Target, an acyl carrier protein from Nostocales: MSNAEQLNIERTVLELLEYFVCEAGQKPQLTDILIDDLKVDGDDFGMDFVLELQRKFQIKIPAKEWNEVFTVQDVVNLVKRFYQ

Starting antibody Fv: VH: EVQLVESGGGLVQPGGSLRLSCAASEITISNSYMRWVRQAPGKGLEWVSDIRFKDRTYYADSVKGRFSISRDNSKNTMYLQMSDLRAEDTAVYYCARVPPVFQPGREVWGQGTTVTVSS VL: DIQMTQSPASLSASVGDRVTISCQASQDSIFILNWYQHKPGRAPKLLIFDADILLTGVPSRFSGSGSGTHFTLTISSLQPEDIATYYCLQHDDYLVTFGGGTKVEIK

In silico complex, binder last:
Amino acid sequence: MSNAEQLNIERTVLELLEYFVCEAGQKPQLTDILIDDLKVDGDDFGMDFVLELQRKFQIKIPAKEWNEVFTVQDVVNLVKRFYQ
Amino acid sequence: EVQLVESGGGLVQPGGSLRLSCAASEITISNSYMRWVRQAPGKGLEWVSDIRFKDRTYYADSVKGRFSISRDNSKNTMYLQMSDLRAEDTAVYYCARVPPVFQPGREVWGQGTTVTVSS
Amino acid sequence: DIQMTQSPASLSASVGDRVTISCQASQDSIFILNWYQHKPGRAPKLLIFDADILLTGVPSRFSGSGSGTHFTLTISSLQPEDIATYYCLQHDDYLVTFGGGTKVEIK
Repeated sequence: MSNAEQLNIERTVLELLEYFVCEAGQKPQLTDILIDDLKVDGDDFGMDFVLELQRKFQIKIPAKEWNEVFTVQDVVNLVKRFYQ
Repeated sequence: EVQLVESGGGLVQPGGSLRLSCAASEITISNSYMRWVRQAPGKGLEWVSDIRFKDRTYYADSVKGRFSISRDNSKNTMYLQMSDLRAEDTAVYYCARVPPVFQPGREVWGQGTTVTVSS
Repeated sequence: DIQMTQSPASLSASVGDRVTISCQASQDSIFILNWYQHKPGRAPKLLIFDADILLTGVPSRFSGSGSGTHFTLTISSLQPEDIATYYCLQHDDYLVTFGGGTKVEIK
């Protein structure tokens, strides 16, 4: 995977998190913890982020794969695993 | 206990309007993904509408342009404003919290409210 | 739009029987396929999340399987309390579709 593809995945994940998950003015970072920093499991998370992520990259990520995802970096790494 | 309670159902004439409410207790619905589902007599369950993070809204084609989903965070209550009602809108309407991808066991449903559209 | 064809529309079986219900999608674009149990006068209840994840508190006799366009719900040993209508639900893009339902009765 090229450096340009890696940076595109990171940028896209951050942009989608900002749009679908973050509150107004909040900028997500790769080191952010989804539950604690972005409040994903505090009723703020929904399927829209996951669906748009899959659409943008033309991938299908089984819902069970999300059990091992804790940080924004983990989201990026998950996309890398399923992206060709 | 975590609870969703629908209200506002009733009898209405074709072309009329009605607003359904979904009051939540022991669960905060602000920014939660919330859903309306209906069941017409003798029919199966049909998705109607979602309200999602940042109040983004989505509708089934059968109701688009006629129904409007919203919520009032200060009252912890979701609404379905129904306009231009038709006989085929006759159903029991349920509200629900959409199952979160990471914690699907946190799904919650109300018990339903009945809407009858009849001359 | 994805249509979900659920079969059979109804079935009748004896206590202890193995019951299988299927859902067929018109396209291979489903993100999540869920199974619901709905009893008259009660709210629908989520049994299976994303094809095969059994929710806590749901009896282990329930299981789900499938991928792509074909999905099944199985009750390994039917019990009297399993009398209900069962629905699949799919979520693809931004839209949601239920199957037509399968009414399960005891002989």

Binder residues carry the prefix H: or L: for the heavy or light chain and are numbered sequentially along each; target residues have no prefix. The site centres on a helical stretch bearing the hydrophobic M47, V50 and L51. On one side lie the acidic D43, D44 and D48, with Y19 and F20 nearby. On the other lie K60, A63, K64 and W66.

All structures and changes in binding described here are computational predictions rather than observations. Each candidate is built from the incumbent, the best design so far, and compared with it.

## Candidate 1: L:D93→H

With L:D93→H in place, the binder is predicted to outperform the starting design. The aspartate in CDR-L3 only grazes L51 and R55, whereas histidine rests against both. Its ring probably offers a better surface for the leucine and the long stem of the arginine. Elsewhere, L:I32 reaches L51 and L:D50 forms a salt bridge with K60, while L:F31 leaves V50 and L:Y94 loses its hydrogen bond to E52. This candidate becomes the incumbent.

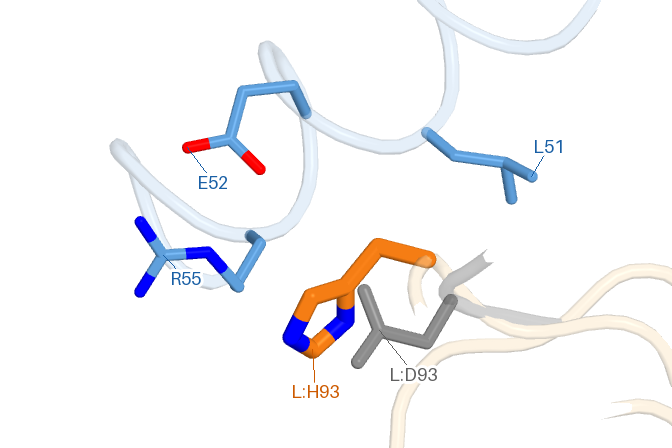
L:D93→H beside L51, E52 and R55, with the old side chain in gray, the new one in orange and target residues in blue. Throughout, dashed lines are the polar contacts of just the one model drawn; the discussion ignores those that don't recur across predictions.

## Candidate 2: H:N31→I

With H:N31→I, predicted binding comes out about equal to the incumbent's. The asparagine in CDR-H1 skims D44, and isoleucine is similarly marginal against D43 and D44. Neither engages this acidic loop closely, which may explain the indifference. The asparagine stays.

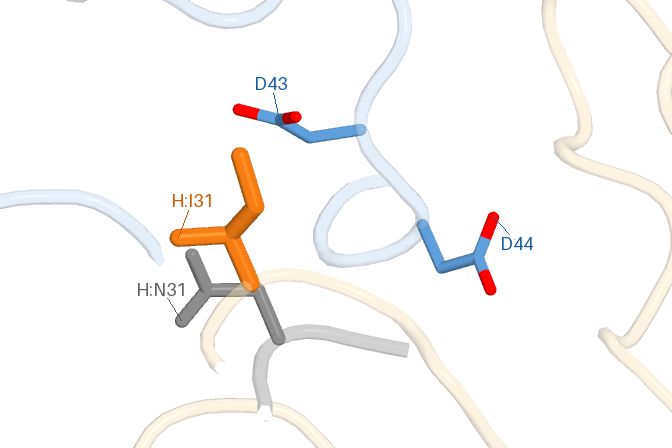
H:N31→I near the target's D43 and D44.

## Candidate 3: L:F49→I

Should the binder carry L:F49→I, its affinity is expected to fall. Although it is a framework residue, the phenylalanine lies against M47 and A63. Isoleucine makes no lasting contact, and L:I32 also loses M47. Hydrophobicity alone seems insufficient here, since the shorter, branched side chain lacks the ring's reach. The mutation is discarded.

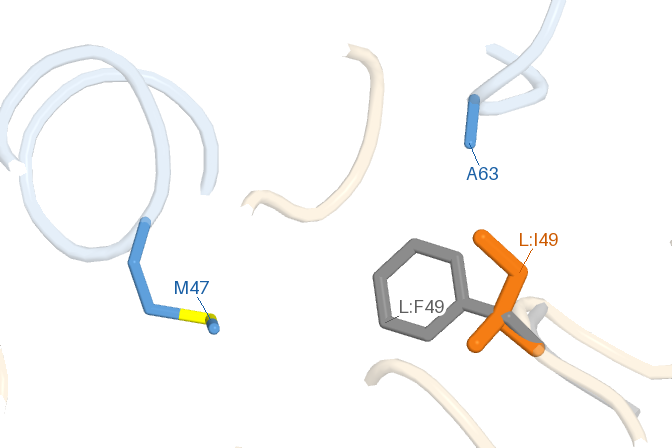
L:F49→I with the target's M47 and A63.

## Candidate 4: L:D50→E

L:D50→E, in CDR-L2, disfavors binding in the model. Aspartate pairs with K60, fits against A63 and accepts a hydrogen bond from that residue's backbone. Glutamate keeps the charge but merely brushes I61 and A63. The contacts of L:F49 with A63, L:I53 with K64 and L:H91 with L51 also disappear. One extra methylene apparently displaces the carboxylate and unsettles its neighbours, so aspartate is retained.

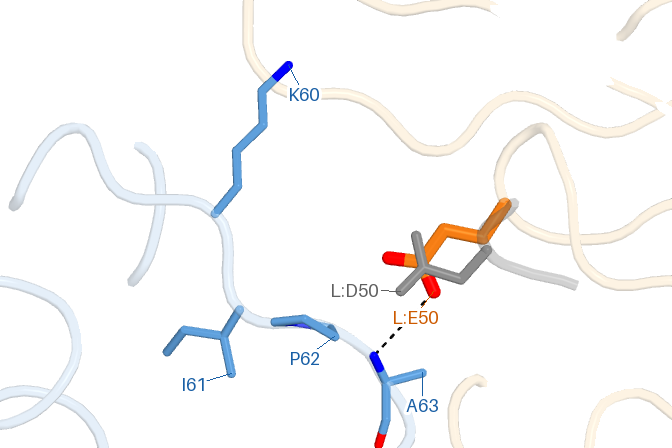
L:D50→E alongside target residues K60 to A63.

## Candidate 5: L:I53→R

The predicted verdict on L:I53→R is an impaired binder. Isoleucine in CDR-L2 covers A63 and K64, while arginine keeps only a glancing contact with A63. The mutation probably trades a compact nonpolar contact for a flexible positive charge that is poorly suited to a neighbouring lysine. The incumbent stands.

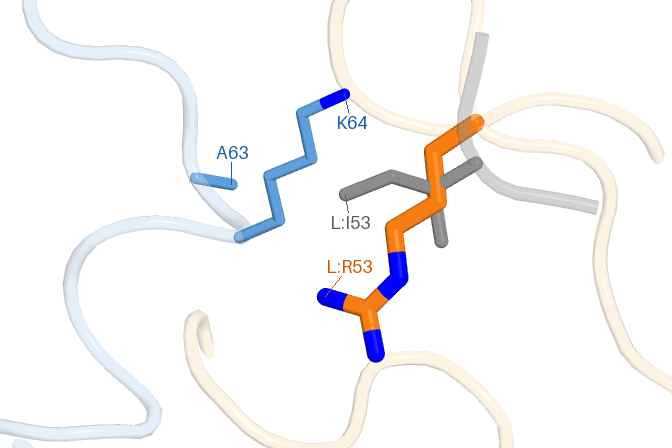
L:I53→R next to the target's A63 and K64.

## Candidate 6: H:N31→V

With H:N31→V in place, the binder is predicted to match the incumbent. Where asparagine just reaches D44, valine just reaches D43 and D44, as isoleucine did. A second branched hydrophobic residue thus seems to find little to bury on this polar edge, and it is not adopted.

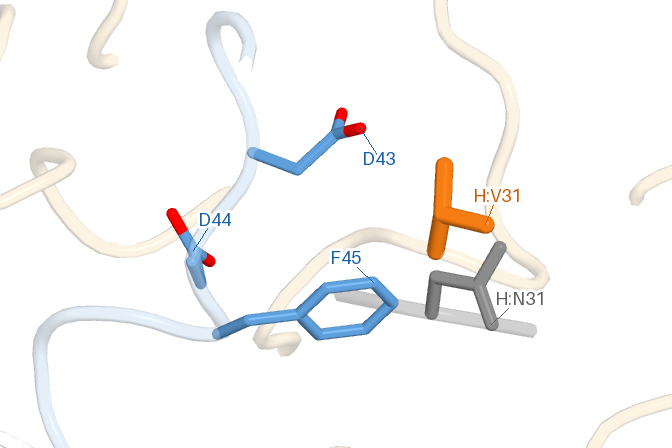
H:N31→V near the target's D43, D44 and F45.

## Candidate 7: H:F53→L/L:D52→F

With H:F53→L/L:D52→F, computed binding is roughly level with the incumbent's. In CDR-H2, phenylalanine sits against F20, whereas leucine only skirts F20, D44 and F45. In CDR-L2, the aspartate's faint contact with K64 gives way to a phenylalanine with no stable partner.

Meanwhile, H:Y33 gains contact with G46, H:K54 hydrogen-bonds to the E18 backbone, and the K60 salt bridge passes from L:D50 to L:D28. Gains and losses may cancel, but the effects of the two mutations cannot be separated. Neither is carried forward.

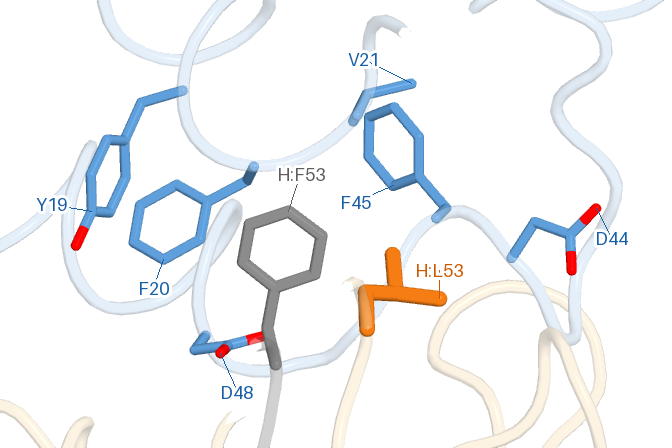
H:F53→L among target residues including F20, D44 and F45.

## Candidate 8: H:R56→K

Should the binder carry H:R56→K, its predicted affinity holds steady. The arginine in CDR-H2 leans on Y19, hydrogen-bonds to it and forms a salt bridge with D48. Lysine sustains none of these interactions, although H:Y33 gains a hydrogen bond to the D48 backbone. That bond may compensate, or the arginine may contribute less than its contacts suggest. The incumbent is unchanged.

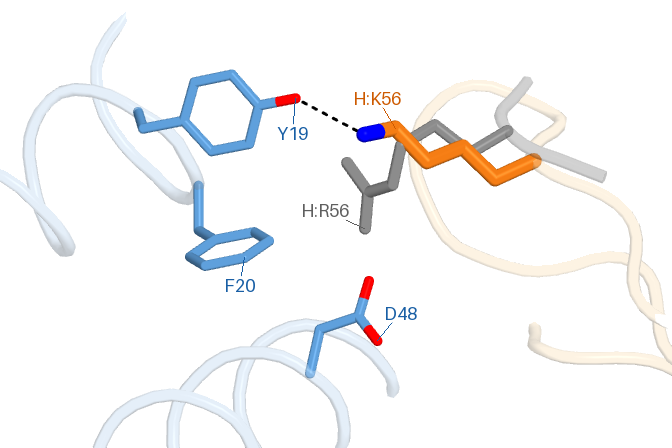
H:R56→K with the target's Y19, F20 and D48.

## Candidate 9: L:D50→M

L:D50→M is predicted to work against binding. Methionine still touches A63 but gives up both the backbone hydrogen bond and the K60 salt bridge. L:D28 takes over the pairing with K60, and L:F49 again loses A63. Taken with the glutamate result, this suggests that the position needs a short side chain that places its acceptor precisely at the A63 backbone. Aspartate stays.

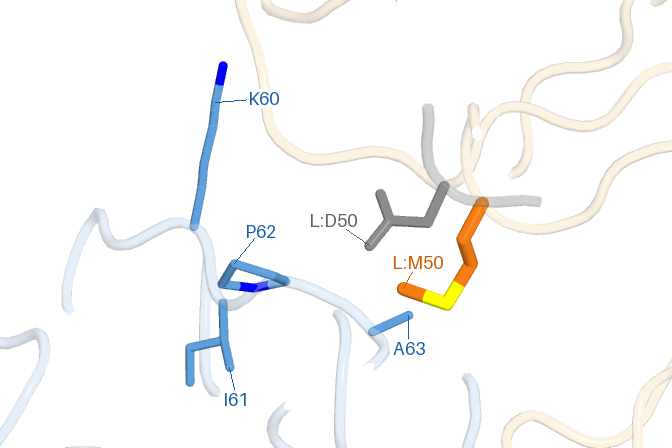
L:D50→M alongside target residues K60 to A63.

## Candidate 10: L:F31→Y

For L:F31→Y, the model's verdict is a poorer binder. In the incumbent, this CDR-L1 phenylalanine makes only fleeting contact with K60. Tyrosine settles against L51, Q54 and R55, and its backbone hydrogen-bonds to K60. H:V101 also gains A63, while L:I53 loses K64. These mostly richer contacts do not account for the decline, though partly burying a hydroxyl could carry a cost. The mutation is dropped.

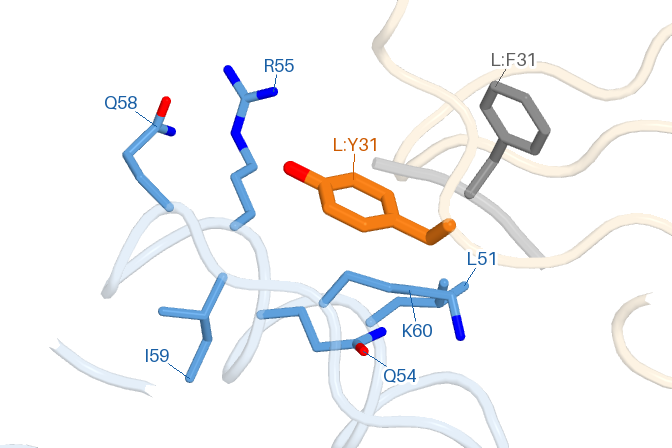
L:F31→Y among target residues including L51, Q54, R55 and K60.

## Candidate 11: H:R97→Y

With H:R97→Y in place, the binder is expected to underperform the incumbent. Arginine in CDR-H3 forms a salt bridge with D43, which tyrosine replaces with a neutral hydrogen bond and some packing. H:V101 reaches A63, but H:Y33 loses its contact with D48. The likely lesson is that this acidic loop prefers a countercharge to an uncharged donor. Arginine is kept.

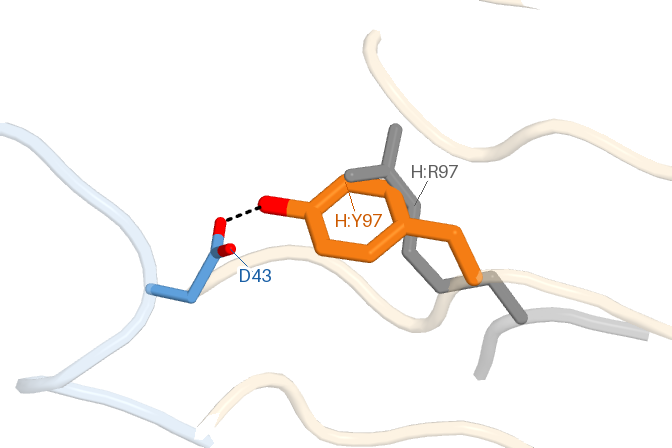
H:R97→Y facing the target's D43.

## Candidate 12: H:F53→H/H:F102→W

With H:F53→H/H:F102→W, predicted binding comes out stronger than the incumbent's. Histidine preserves the contact with F20 and adds D44. In CDR-H3, tryptophan keeps the phenylalanine's contacts with F45 and W66 and extends to G46, while the adjacent H:V101 gains A63.

A polar ring plausibly suits the boundary between F20 and D44, and the larger indole can cover the surface left open by a glycine. Neither mutation is tested alone, so the credit belongs to the pair. Both enter the new incumbent.

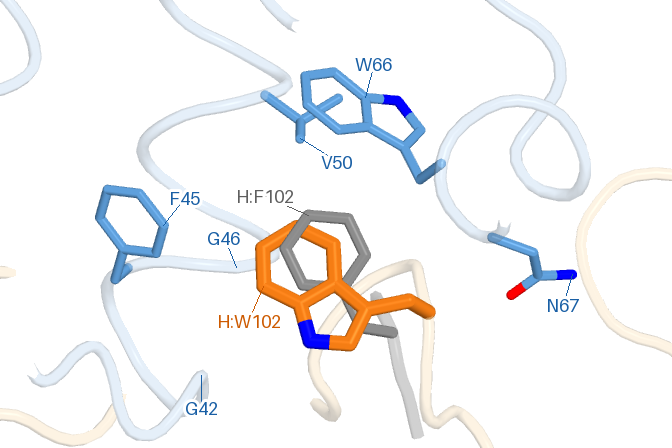
H:F102→W among target residues including F45, G46 and W66.

## Candidate 13: L:H91→Q

Should the binder carry L:H91→Q, its affinity is predicted to rise. Histidine and glutamine at this CDR-L3 position both lie against M47 and L51, and the only new interaction is a salt bridge between L:D52 and K64. The more flexible glutamine may fit the hydrophobic pair more comfortably, but the local contacts do not establish a cause. This candidate becomes the incumbent.

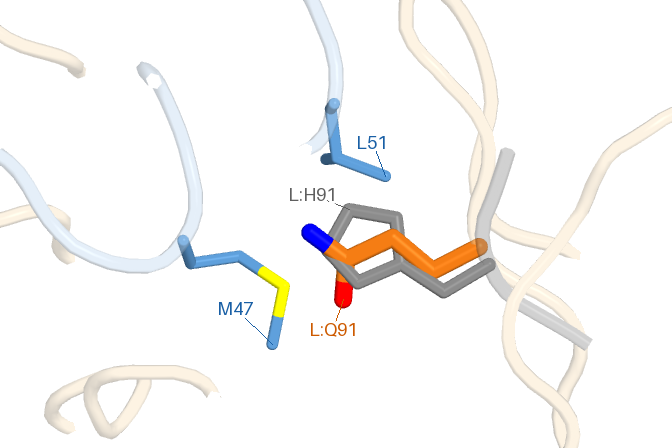
L:H91→Q against the target's M47 and L51.

## Candidate 14: H:Y33→D

H:Y33→D, in CDR-H1, weakens modelled binding. The tyrosine spans M47 and D48, whereas aspartate makes just a hydrogen bond to the M47 backbone. CDR-H2 rearranges as well: H:H53 loses F20 and its backbone hydrogen bond to D48, H:K54 moves from Y19 to F20 and the C22 backbone, and H:R56 gains F20. Removing aromatic cover from M47 and placing an acid near D48 are probably both unfavorable. Tyrosine remains.

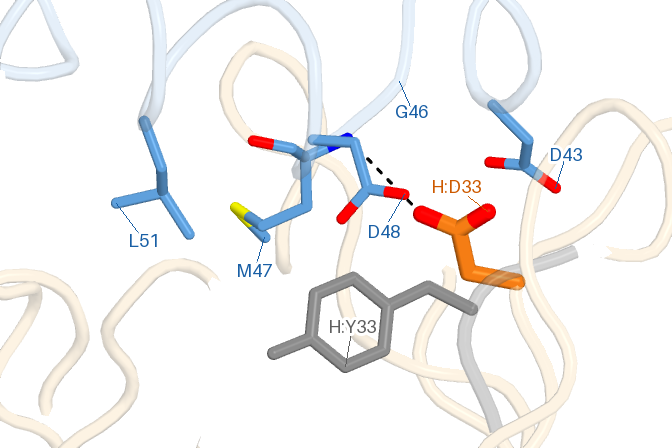
H:Y33→D near target residues including G46, M47 and D48.

## Candidate 15: H:N31→S

The computed verdict on H:N31→S is an equivalent binder. Asparagine hardly touches D43 and D44, while serine allows backbone-to-backbone hydrogen bonding with them. Against this, L:D52 loses its salt bridge with K64 and L:Q91 loses M47. These changes may offset each other, and the position appears as tolerant of serine as of isoleucine and valine. The incumbent is retained.

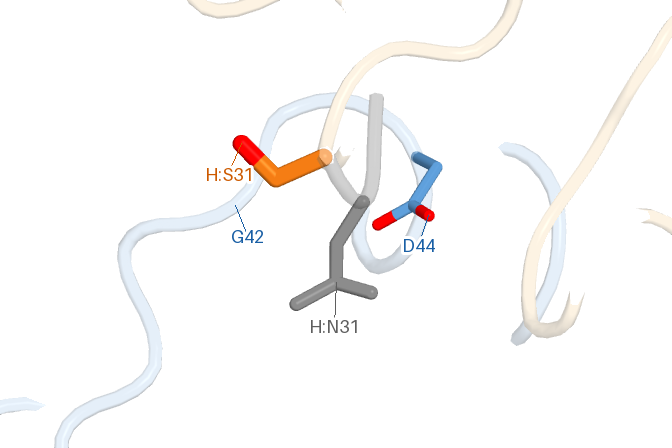
H:N31→S near the target's G42 and D44.

## The resulting design

The best design overall is candidate 13: VH: EVQLVESGGGLVQPGGSLRLSCAASEITISNSYMRWVRQAPGKGLEWVSDIRHKDRTYYADSVKGRFSISRDNSKNTMYLQMSDLRAEDTAVYYCARVPPVWQPGREVWGQGTTVTVSS VL: DIQMTQSPASLSASVGDRVTISCQASQDSIFILNWYQHKPGRAPKLLIFDADILLTGVPSRFSGSGSGTHFTLTISSLQPEDIATYYCLQQDHYLVTFGGGTKVEIK

It carries H:F53→H/H:F102→W/L:H91→Q/L:D93→H and is predicted to bind far better than the starting Fv, with a confidently modelled interface.

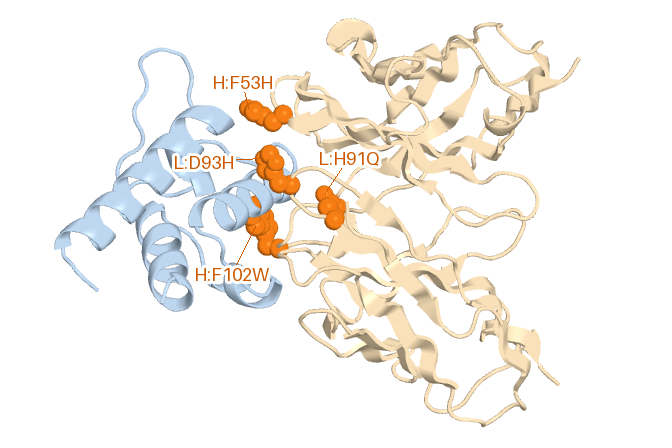
The final complex, with the target in pale blue, the binder in pale orange and the side chains that differ from the start as orange spheres.

## What the target wants

The predictions favor close cover of the hydrophobic centre. Aromatic rings at H:33 and L:49 flank M47, glutamine at L:91 meets M47 and L51, and histidine at L:93 lies over L51 and R55 while hydrogen-bonding to E52. Tryptophan at H:102, over F45, G46 and W66, is favored in combination with histidine at H:53, beside F20.

Around this centre, the model prefers complementary charges placed accurately. Arginine at H:97 pairs with D43, and aspartate at L:50 serves both K60 and the A63 backbone, with a nonpolar isoleucine at L:53 covering A63 and K64. H:31 tolerates all three substitutions tried and H:56 accepts lysine, without predicted gain.

The changes to avoid, on these predictions, are replacing the ring at H:33 with an acid or that at L:49 with a shorter aliphatic residue, lengthening L:50, removing the charge at H:97 and putting arginine at L:53. Tyrosine at L:31 is also disfavored despite its added contacts, so a busier interface does not by itself mean stronger predicted binding.